The binder covered a largely helical face of a DUF4274 domain-containing protein from Bacillales, a stretch of leucines, valines and aromatic rings bordered by loops and charged side chains. All structures and binding outcomes here were computed predictions, and none was measured experimentally.

Target: MKKATKIINDRFPFVEEKLATNENLFLATEALDSLNDIEKVFLRLAWFFENPNTESFDLNTLYKSLNDDWLELALECVVLFFKEDTVLIQKPNFSVLREDDDYLNQNQFANYLSDQGLPYNRSKLNVYLNRGLIPEPDLKVANKSYWRLSAVKAFCDKEQLK

Starting binder, a 70-residue minibinder: MFFRFLFFFDLSEEEIQMVLQILVKLFKEAGEFGSEDDEKELEELSEEISFFVDIIEIYLERRREKREEQ

Predicted structure:
């Protein structure tokens, strides 16, 4: 099972068996018959994580059937799926690249600015990167952007003079 | 531009639903590429997926912050 599916199975222990006994290309409606609305949503979500090429899954149902803590759990599982269960998002080791200068990823860049008292968080930095309002990354590895610490400091100093 | 920026960081339930649909579509599109035939296009898709995953994480952080204040 994928990591996101294991989180669901820890909360809903019936999930592993229902997934394993489903003989159809789609999740069988009989697997859902004994479940309440919340359980149905999480079984369908687990099915999607294990069979992401299935056409009929509609993530919009998360909002229709879940609220509060259940919705947050479902979204945390979706985030985990894309970050850890797919190979599309990776965290490279950048310290090997330069011994005399450190590189910061986008989160570290935002944390540095925030620690210096500037109103930049990860989300603001992400938008500003897309709009060209922050320096271009000094390095890109596996679609992750990195800046030299010296470049981050220079940008921080420039912004503090405003 | 600041109004559009605030829109991305203060998302409604409808907007999160749209982000989820975009993520599923991008993931399926990435699965349609051959193994190594187009590394650049796969990198661009991965960046888009990462961006929308970040939006969901921000939404989750804000919900947790509001709950903790109560």
């Amino acid at each position: 099972m994928k990591k996101a599916t294991k989180i669901i199975n820890d909360r809903f222990p019936f999930v592993e068996e229902k997934l394993a006994t489903n003989e159809n290309l789609f999740l069988a409606t009989e697997a859902l018959d004994s479940l309440n609305d919340i359980e149905k949503v999480f079984l369908r979500l687990a099915w999607f994580f294990e069979n992401p090429n299935t056409e009929s899954f509609d993530l919009n149902t998360l909002y229709k059937s879940l609220n509060d803590d259940w919705l947050e759990l479902a979204l945390e599982c979706v985030v985990l799926f894309f970050k850890e269960d797919t190979v599309l998002i990776q965290k490279p080791n950048f310290s090997v690249l330069r011994e005399d200068d450190d590189y910061l990823n986008q989160n570290q860049f935002a944390n540095y600015l925030s620690d210096q008292g500037l109103p930049y968080n990860r989300s603001k930095l992400n938008v500003y990167l897309n709009r060209g309002l922050i320096p271009e990354p000094d390095l890109k590895v596996a679609n992750k952007s990195y800046w030299r610490l010296s470049a981050v400091k220079a940008f921080c100093d420039k912004e503090q003079l405003k | 531009m600041f109004f559009r920026f605030l829109f991305f960081f203060d998302l409604s339930e409808e907007e999160i639903q749209m982000v989820l649909q975009i993520l599923v579509k991008l993931f399926k599109e990435a699965g349609e590429f051959g193994s190594e035939d187009d590394e650049k296009e796969l990198e661009e898709l991965s960046e888009e997926i990462s961006f929308f995953v970040d939006i969901i994480e921000i939404y989750l952080e804000r919900r947790r912050e509001k709950r903790e204040e109560q």

The binder met this face with its second and third helices. A script chose the edits, and each round was compared with the parent sequence, the best design up to that point.

Round 1 changed binder Ala30 to Leu in the second helix, where alanine rested against the target's Leu88. Predicted binding remained comparable, and the edit was not kept. The pose shifted, but leucine found the same partner, so the extra bulk apparently added little.

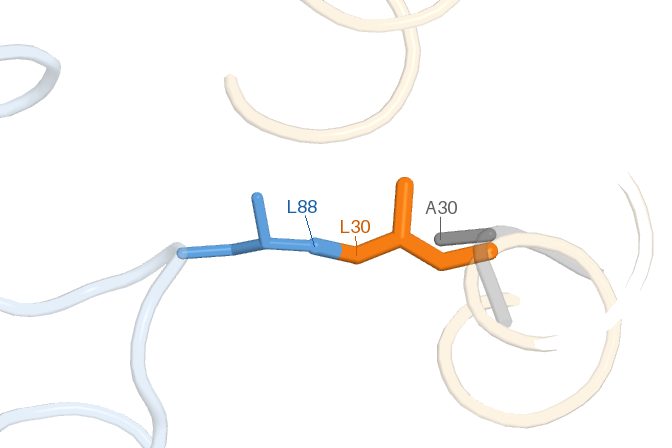
Ala30 to Leu beside target Leu88, with the old side chain gray, the new one orange and target residues blue. Dashes in these pictures mark polar contacts in a single prediction; the text follows the consensus of the predictions, so the two can differ.

Round 2 combined Phe2 to Leu, Gln17 to Glu and Ile56 to Leu. Phe2 had no lasting target contact, Gln17 lay against target Asn60 and Tyr63, and Ile56 against target Leu75 and Val79. The predicted effect on binding was neutral, leaving the parent unchanged. Glu17 traded its packing for a salt bridge to target Lys64, while Leu56 retained only Val79; gains and losses may have cancelled.

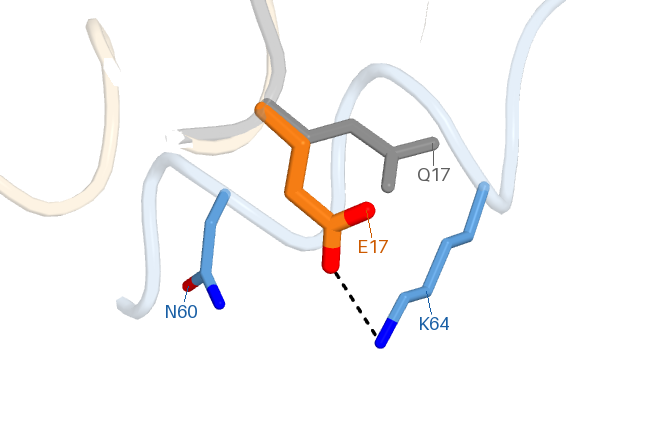
Gln17 to Glu, with target Asn60 and Lys64.

Round 3 changed Met1 to Ser and Phe9 to Ile, both without stable target contacts, and Gln21 to Thr, where glutamine leaned on target Asn60. This binder matched the parent in predicted binding and was set aside. Thr21 hydrogen-bonded to the same asparagine, seemingly an even exchange.

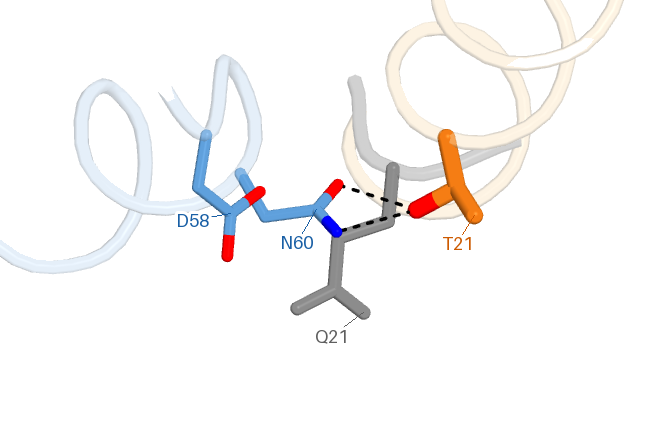
Gln21 to Thr, with target Asp58 and Asn60.

Round 4 changed Glu61 to Asp in the third helix, where glutamate grazed target Arg122. The predicted binding verdict was steady, and the parent stayed. The shorter acid lost that marginal contact, which probably contributed little.

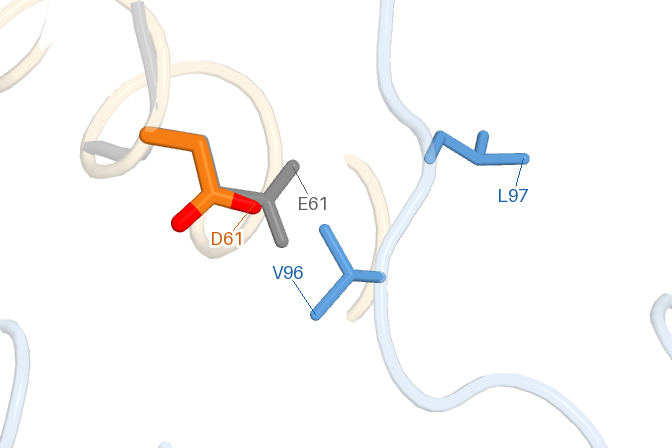
Glu61 to Asp, with target Val96 and Leu97.

Round 5 tried Phe9 to Ile alone, at a loop position with no persistent target partner. Modelled binding remained comparable, and the edit was not retained. Isoleucine found no partner either.

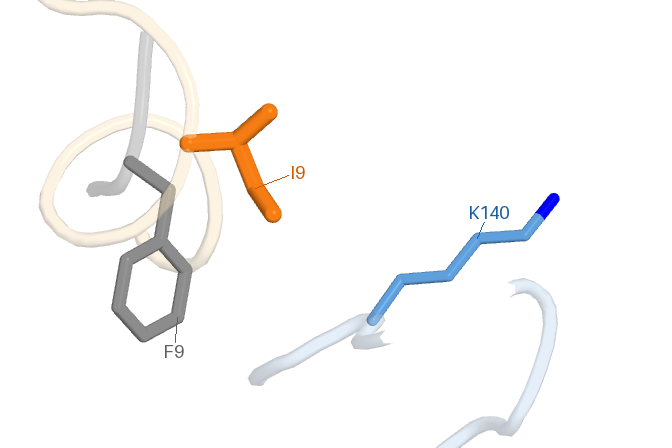
Phe9 to Ile, with target Lys140.

Round 6 changed Val24 to Phe in the second helix, where valine touched target Phe48 and Leu59. The predicted effect on binding was positive, and this became the parent sequence. In a shifted pose, the ring kept both partners and reached target Phe57, Val78 and Phe82. It probably filled hydrophobic space that valine had left open.

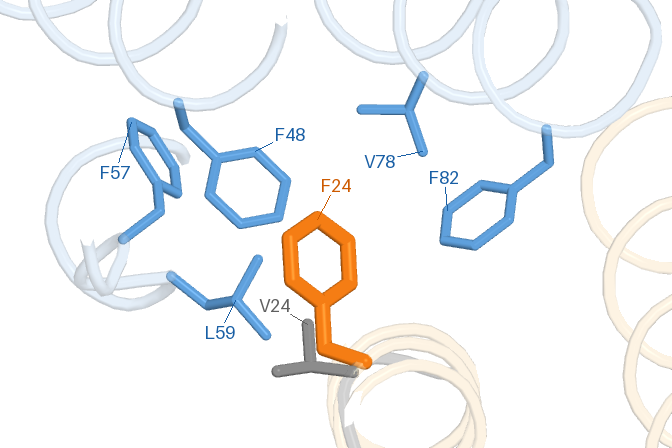
Val24 to Phe, with target Phe48, Phe57, Leu59, Val78 and Phe82.

Round 7 combined Arg4 to Tyr, Glu15 to Gln and Leu23 to Pro. Arg4 brushed target Leu97 and Glu99, Glu15 had no regular partner, and Leu23 sat against target Phe82. The result underperformed the parent in predicted binding and was dropped. Pro23 still touched Phe82, but binder Phe27 lost target Phe48 as the pose moved. Proline lacks the backbone hydrogen-bond donor a helix needs, making it a plausible cause, though it was not tested alone.

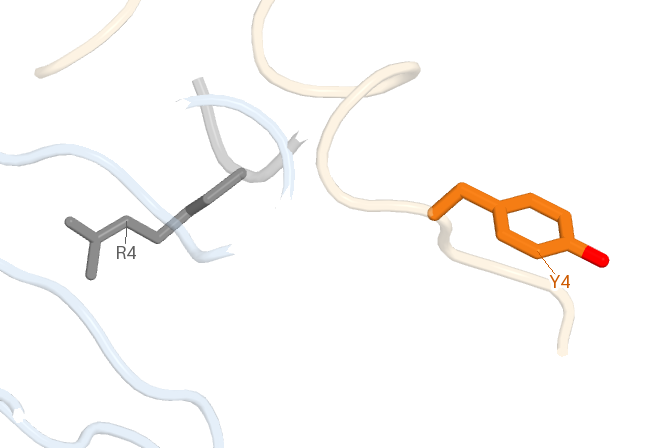
Arg4 to Tyr, with no target residue near enough to draw.

Round 8 changed Met1 to His at the binder's unengaged N-terminus. Binding was predicted to hold steady, so the parent remained. Histidine, like serine before it, formed no lasting target contact.

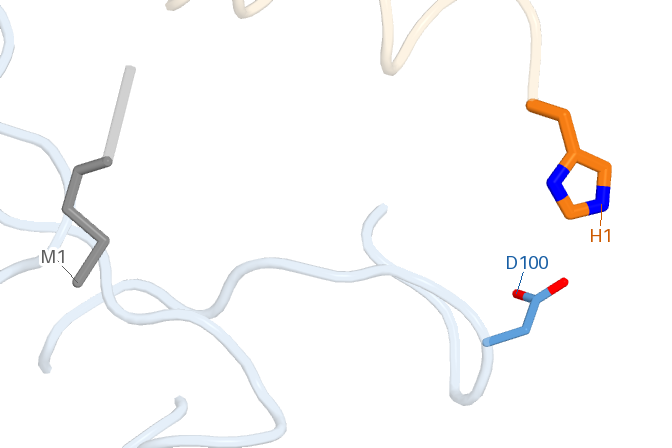
Met1 to His, with target Asp100.

Round 9 changed Glu13 to Arg in the second helix, where glutamate now only skimmed target Leu71. Predicted binding improved, and the edit was carried forward. Arginine formed a salt bridge with target Asp68, hydrogen-bonded to the backbone of target Tyr63 and Leu66, and lay along Tyr63 and Leu71. A long, positive side chain likely suited this acidic edge, whose backbone carbonyls could also accept its hydrogen bonds.

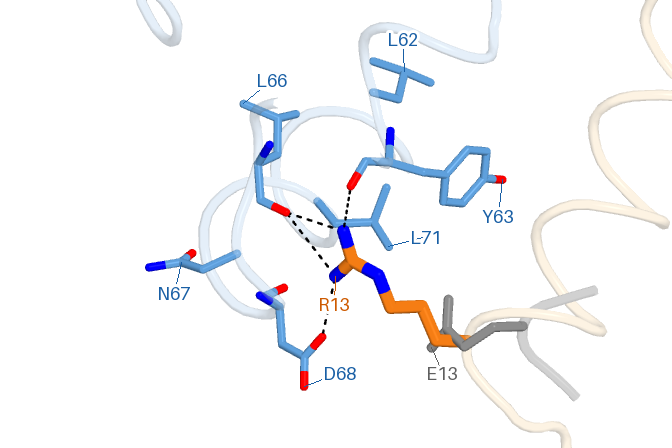
Glu13 to Arg, with target Tyr63, Leu66, Asp68 and Leu71.

Round 10 changed Ala30 to Val, again next to target Leu88. The computed effect on binding was neutral, and alanine stayed. Valine, like leucine, reached only Leu88, suggesting that size mattered little here.

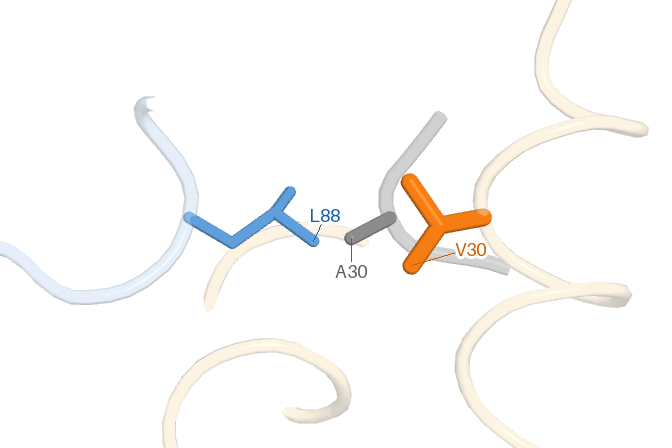
Ala30 to Val, with target Leu88.

Round 11 changed Phe27 to Val in the second helix, where the ring nestled among target Phe48, Pro52, Phe81, Phe82 and Leu88. This binder fell far below the parent in predicted binding and was discarded. Valine held only Phe82, and the pose shifted. Hydrophobicity alone was apparently insufficient without the ring's reach and broad surface.

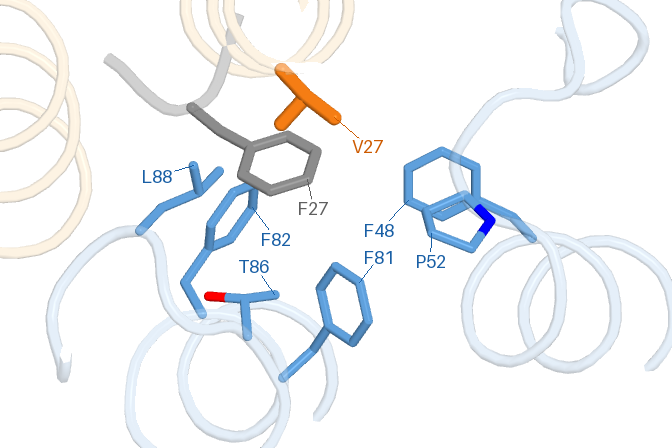
Phe27 to Val, with target Phe48, Pro52, Phe81, Phe82 and Leu88.

Round 12 changed Ser50 to Ala in the third helix, where serine touched target Ile89 and Pro92. The predicted verdict on binding was steady, and the parent stood. Alanine kept Ile89, so the hydroxyl and the Pro92 contact seemed dispensable.

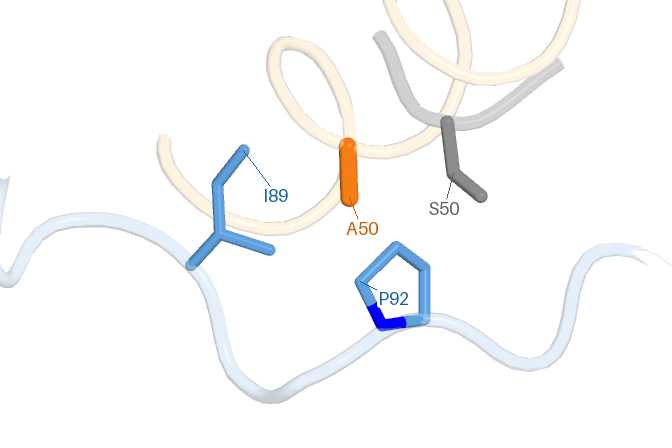
Ser50 to Ala, with target Ile89 and Pro92.

Round 13 combined Phe7 to Leu, Phe27 to Asp and Arg67 to Trp. Phe7 grazed target Gln108, Phe27 occupied its aromatic pocket, and Arg67 formed a salt bridge with target Glu72. Predicted binding deteriorated sharply, and the edits were rejected. Asp27 retained only target Phe82, while Leu7 and Trp67 had no stable partners. Given round 11, losing the Phe27 ring could explain much of the drop; a charge in that oily pocket and the broken salt bridge may have contributed.

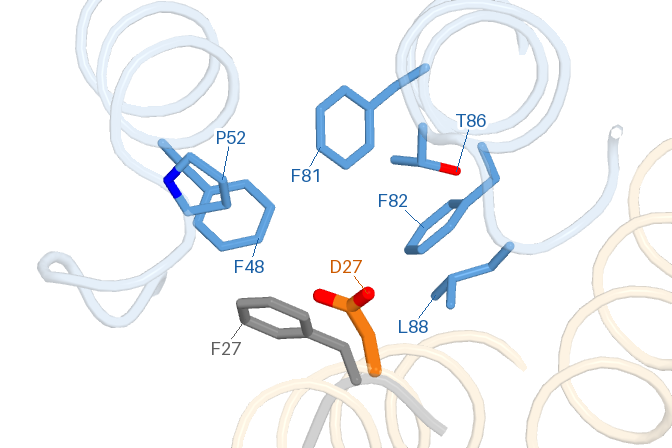
Phe27 to Asp, with target Phe48, Pro52, Phe81, Phe82 and Leu88.

Round 14 combined Phe3 to Trp, Phe7 to Val and Phe24 to Tyr. Phe3 and Phe7 lightly touched target Asp102 and Gln108, respectively, while Phe24 sat among target Phe48, Phe57, Leu59 and Val78. The predicted effect on binding was negative, and none was kept. Trp3 and Val7 made no regular contacts, and Tyr24 lost Leu59 and Val78. Its hydroxyl may have fitted poorly in the nonpolar pocket, though the accompanying edits left this uncertain.

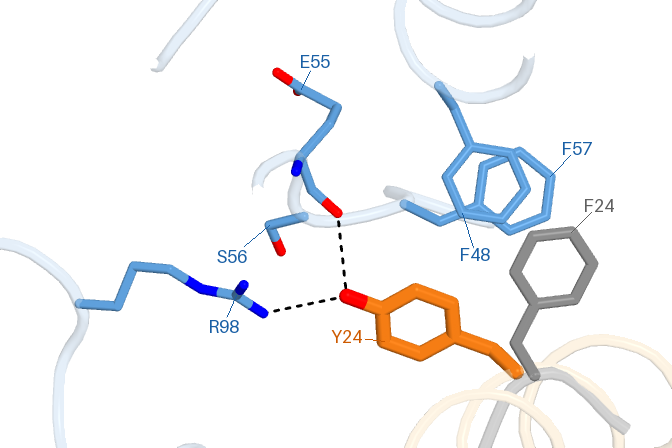
Phe24 to Tyr, with target Phe48, Glu55, Ser56 and Phe57.

Round 15 combined Phe7 to Trp, Ile22 to Pro and Phe24 to His. Phe7 and Phe24 began as in round 14, and Ile22 rested on target Ala142. This binder underperformed the parent in predicted binding and was not pursued. His24 kept only target Leu59, and neither Trp7 nor Pro22 engaged the target. A smaller, polar ring and a helix-disrupting proline could each have been responsible.

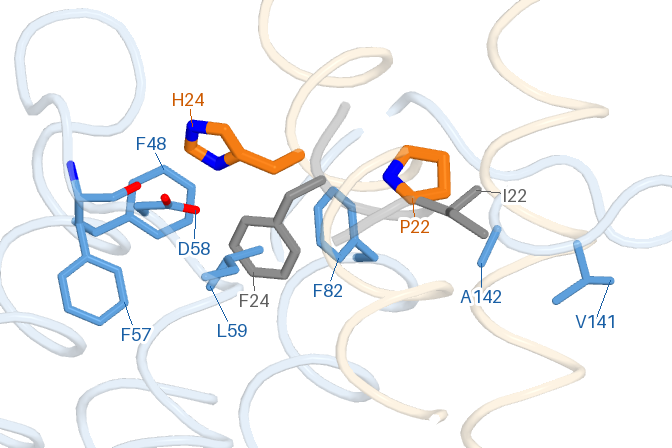
Phe24 to His and Ile22 to Pro, with target Phe48, Phe57, Leu59 and Ala142.

Round 16 combined Phe9 to Ile, Gln17 to His and Phe52 to His. Phe9 had no lasting partner, Gln17 touched target Tyr63, and Phe52 touched target Val141. The predicted binding verdict was an improvement, making this the parent sequence. His17 lay against both target Leu59 and Tyr63. His52 left Val141, which Ile9 now grazed, and binder Leu6, Phe8 and Leu11 gained target Leu97, Tyr103 and Val141, respectively. This wider hydrophobic coverage may explain the gain. Phe9 to Ile had been neutral on an earlier parent, but no single edit could be credited.

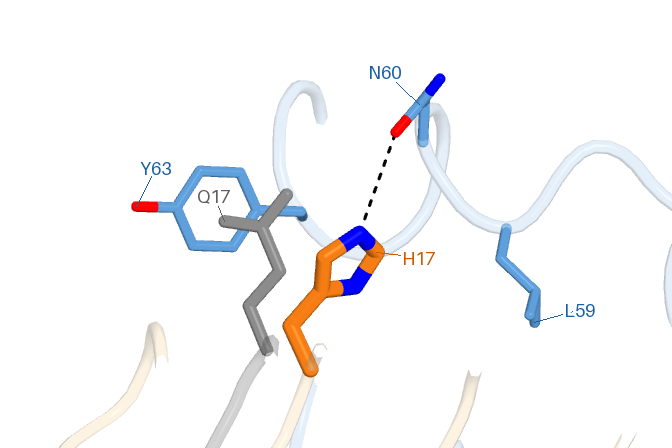
Gln17 to His, with target Leu59, Asn60 and Tyr63.

Round 17 combined Phe24 to Tyr, Phe27 to Asn and Glu47 to Asp. Both phenylalanines sat in their neighboring hydrophobic pockets, and Glu47 brushed target Lys91. Predicted binding deteriorated greatly, and the parent was retained. Tyr24 hydrogen-bonded to the backbone of target Glu55 but lost target Phe48 and Val78. Asn27 kept only target Phe82, and Asp47 skimmed target Asn93 and Phe94. One hydrogen bond presumably could not replace so much ring packing.

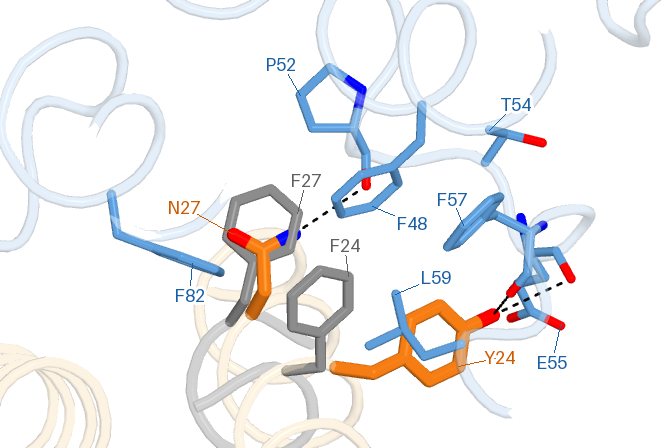
Phe24 to Tyr and Phe27 to Asn, with target Phe48, Pro52, Glu55, Leu59 and Phe82.

The best design came from round 16 and carried Phe9 to Ile, Glu13 to Arg, Gln17 to His, Val24 to Phe and Phe52 to His. It was predicted to bind far better than the starting binder, with a confidently modelled interface.

Final binder: MFFRFLFFIDLSREEIHMVLQILFKLFKEAGEFGSEDDEKELEELSEEISFHVDIIEIYLERRREKREEQ

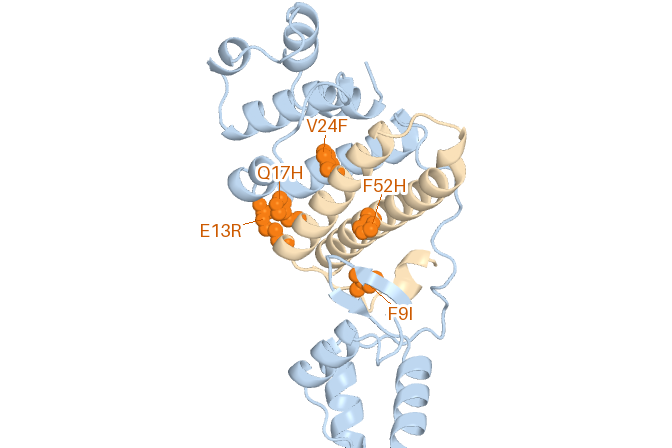
The final complex, with the target pale blue, the binder pale orange and side chains that differ from the start as orange spheres.

The predictions favored phenylalanine at binder positions 24 and 27, filling the target's hydrophobic patch around Phe48, Leu59, Val78, Phe81 and Phe82. They also favored arginine at position 13, facing target Asp68 and the nearby backbone. His17 against target Leu59 and Tyr63, and hydrophobic contacts from binder Leu6, Phe8 and Leu11, were supported only as a package.

The modelled interface also rested on binder Leu20, Ile49, Val53, Ile56 and Leu60 along the target's nonpolar surface, with binder Glu57 paired to target Lys83 and binder Arg63 and Arg67 to target Glu72, though none was tested alone. Binder positions 1, 30, 50 and 61 tolerated the replacements tried. The predictions argued most strongly against giving up the ring at position 27 and, less conclusively, against polar rings at 24 or proline within the second helix.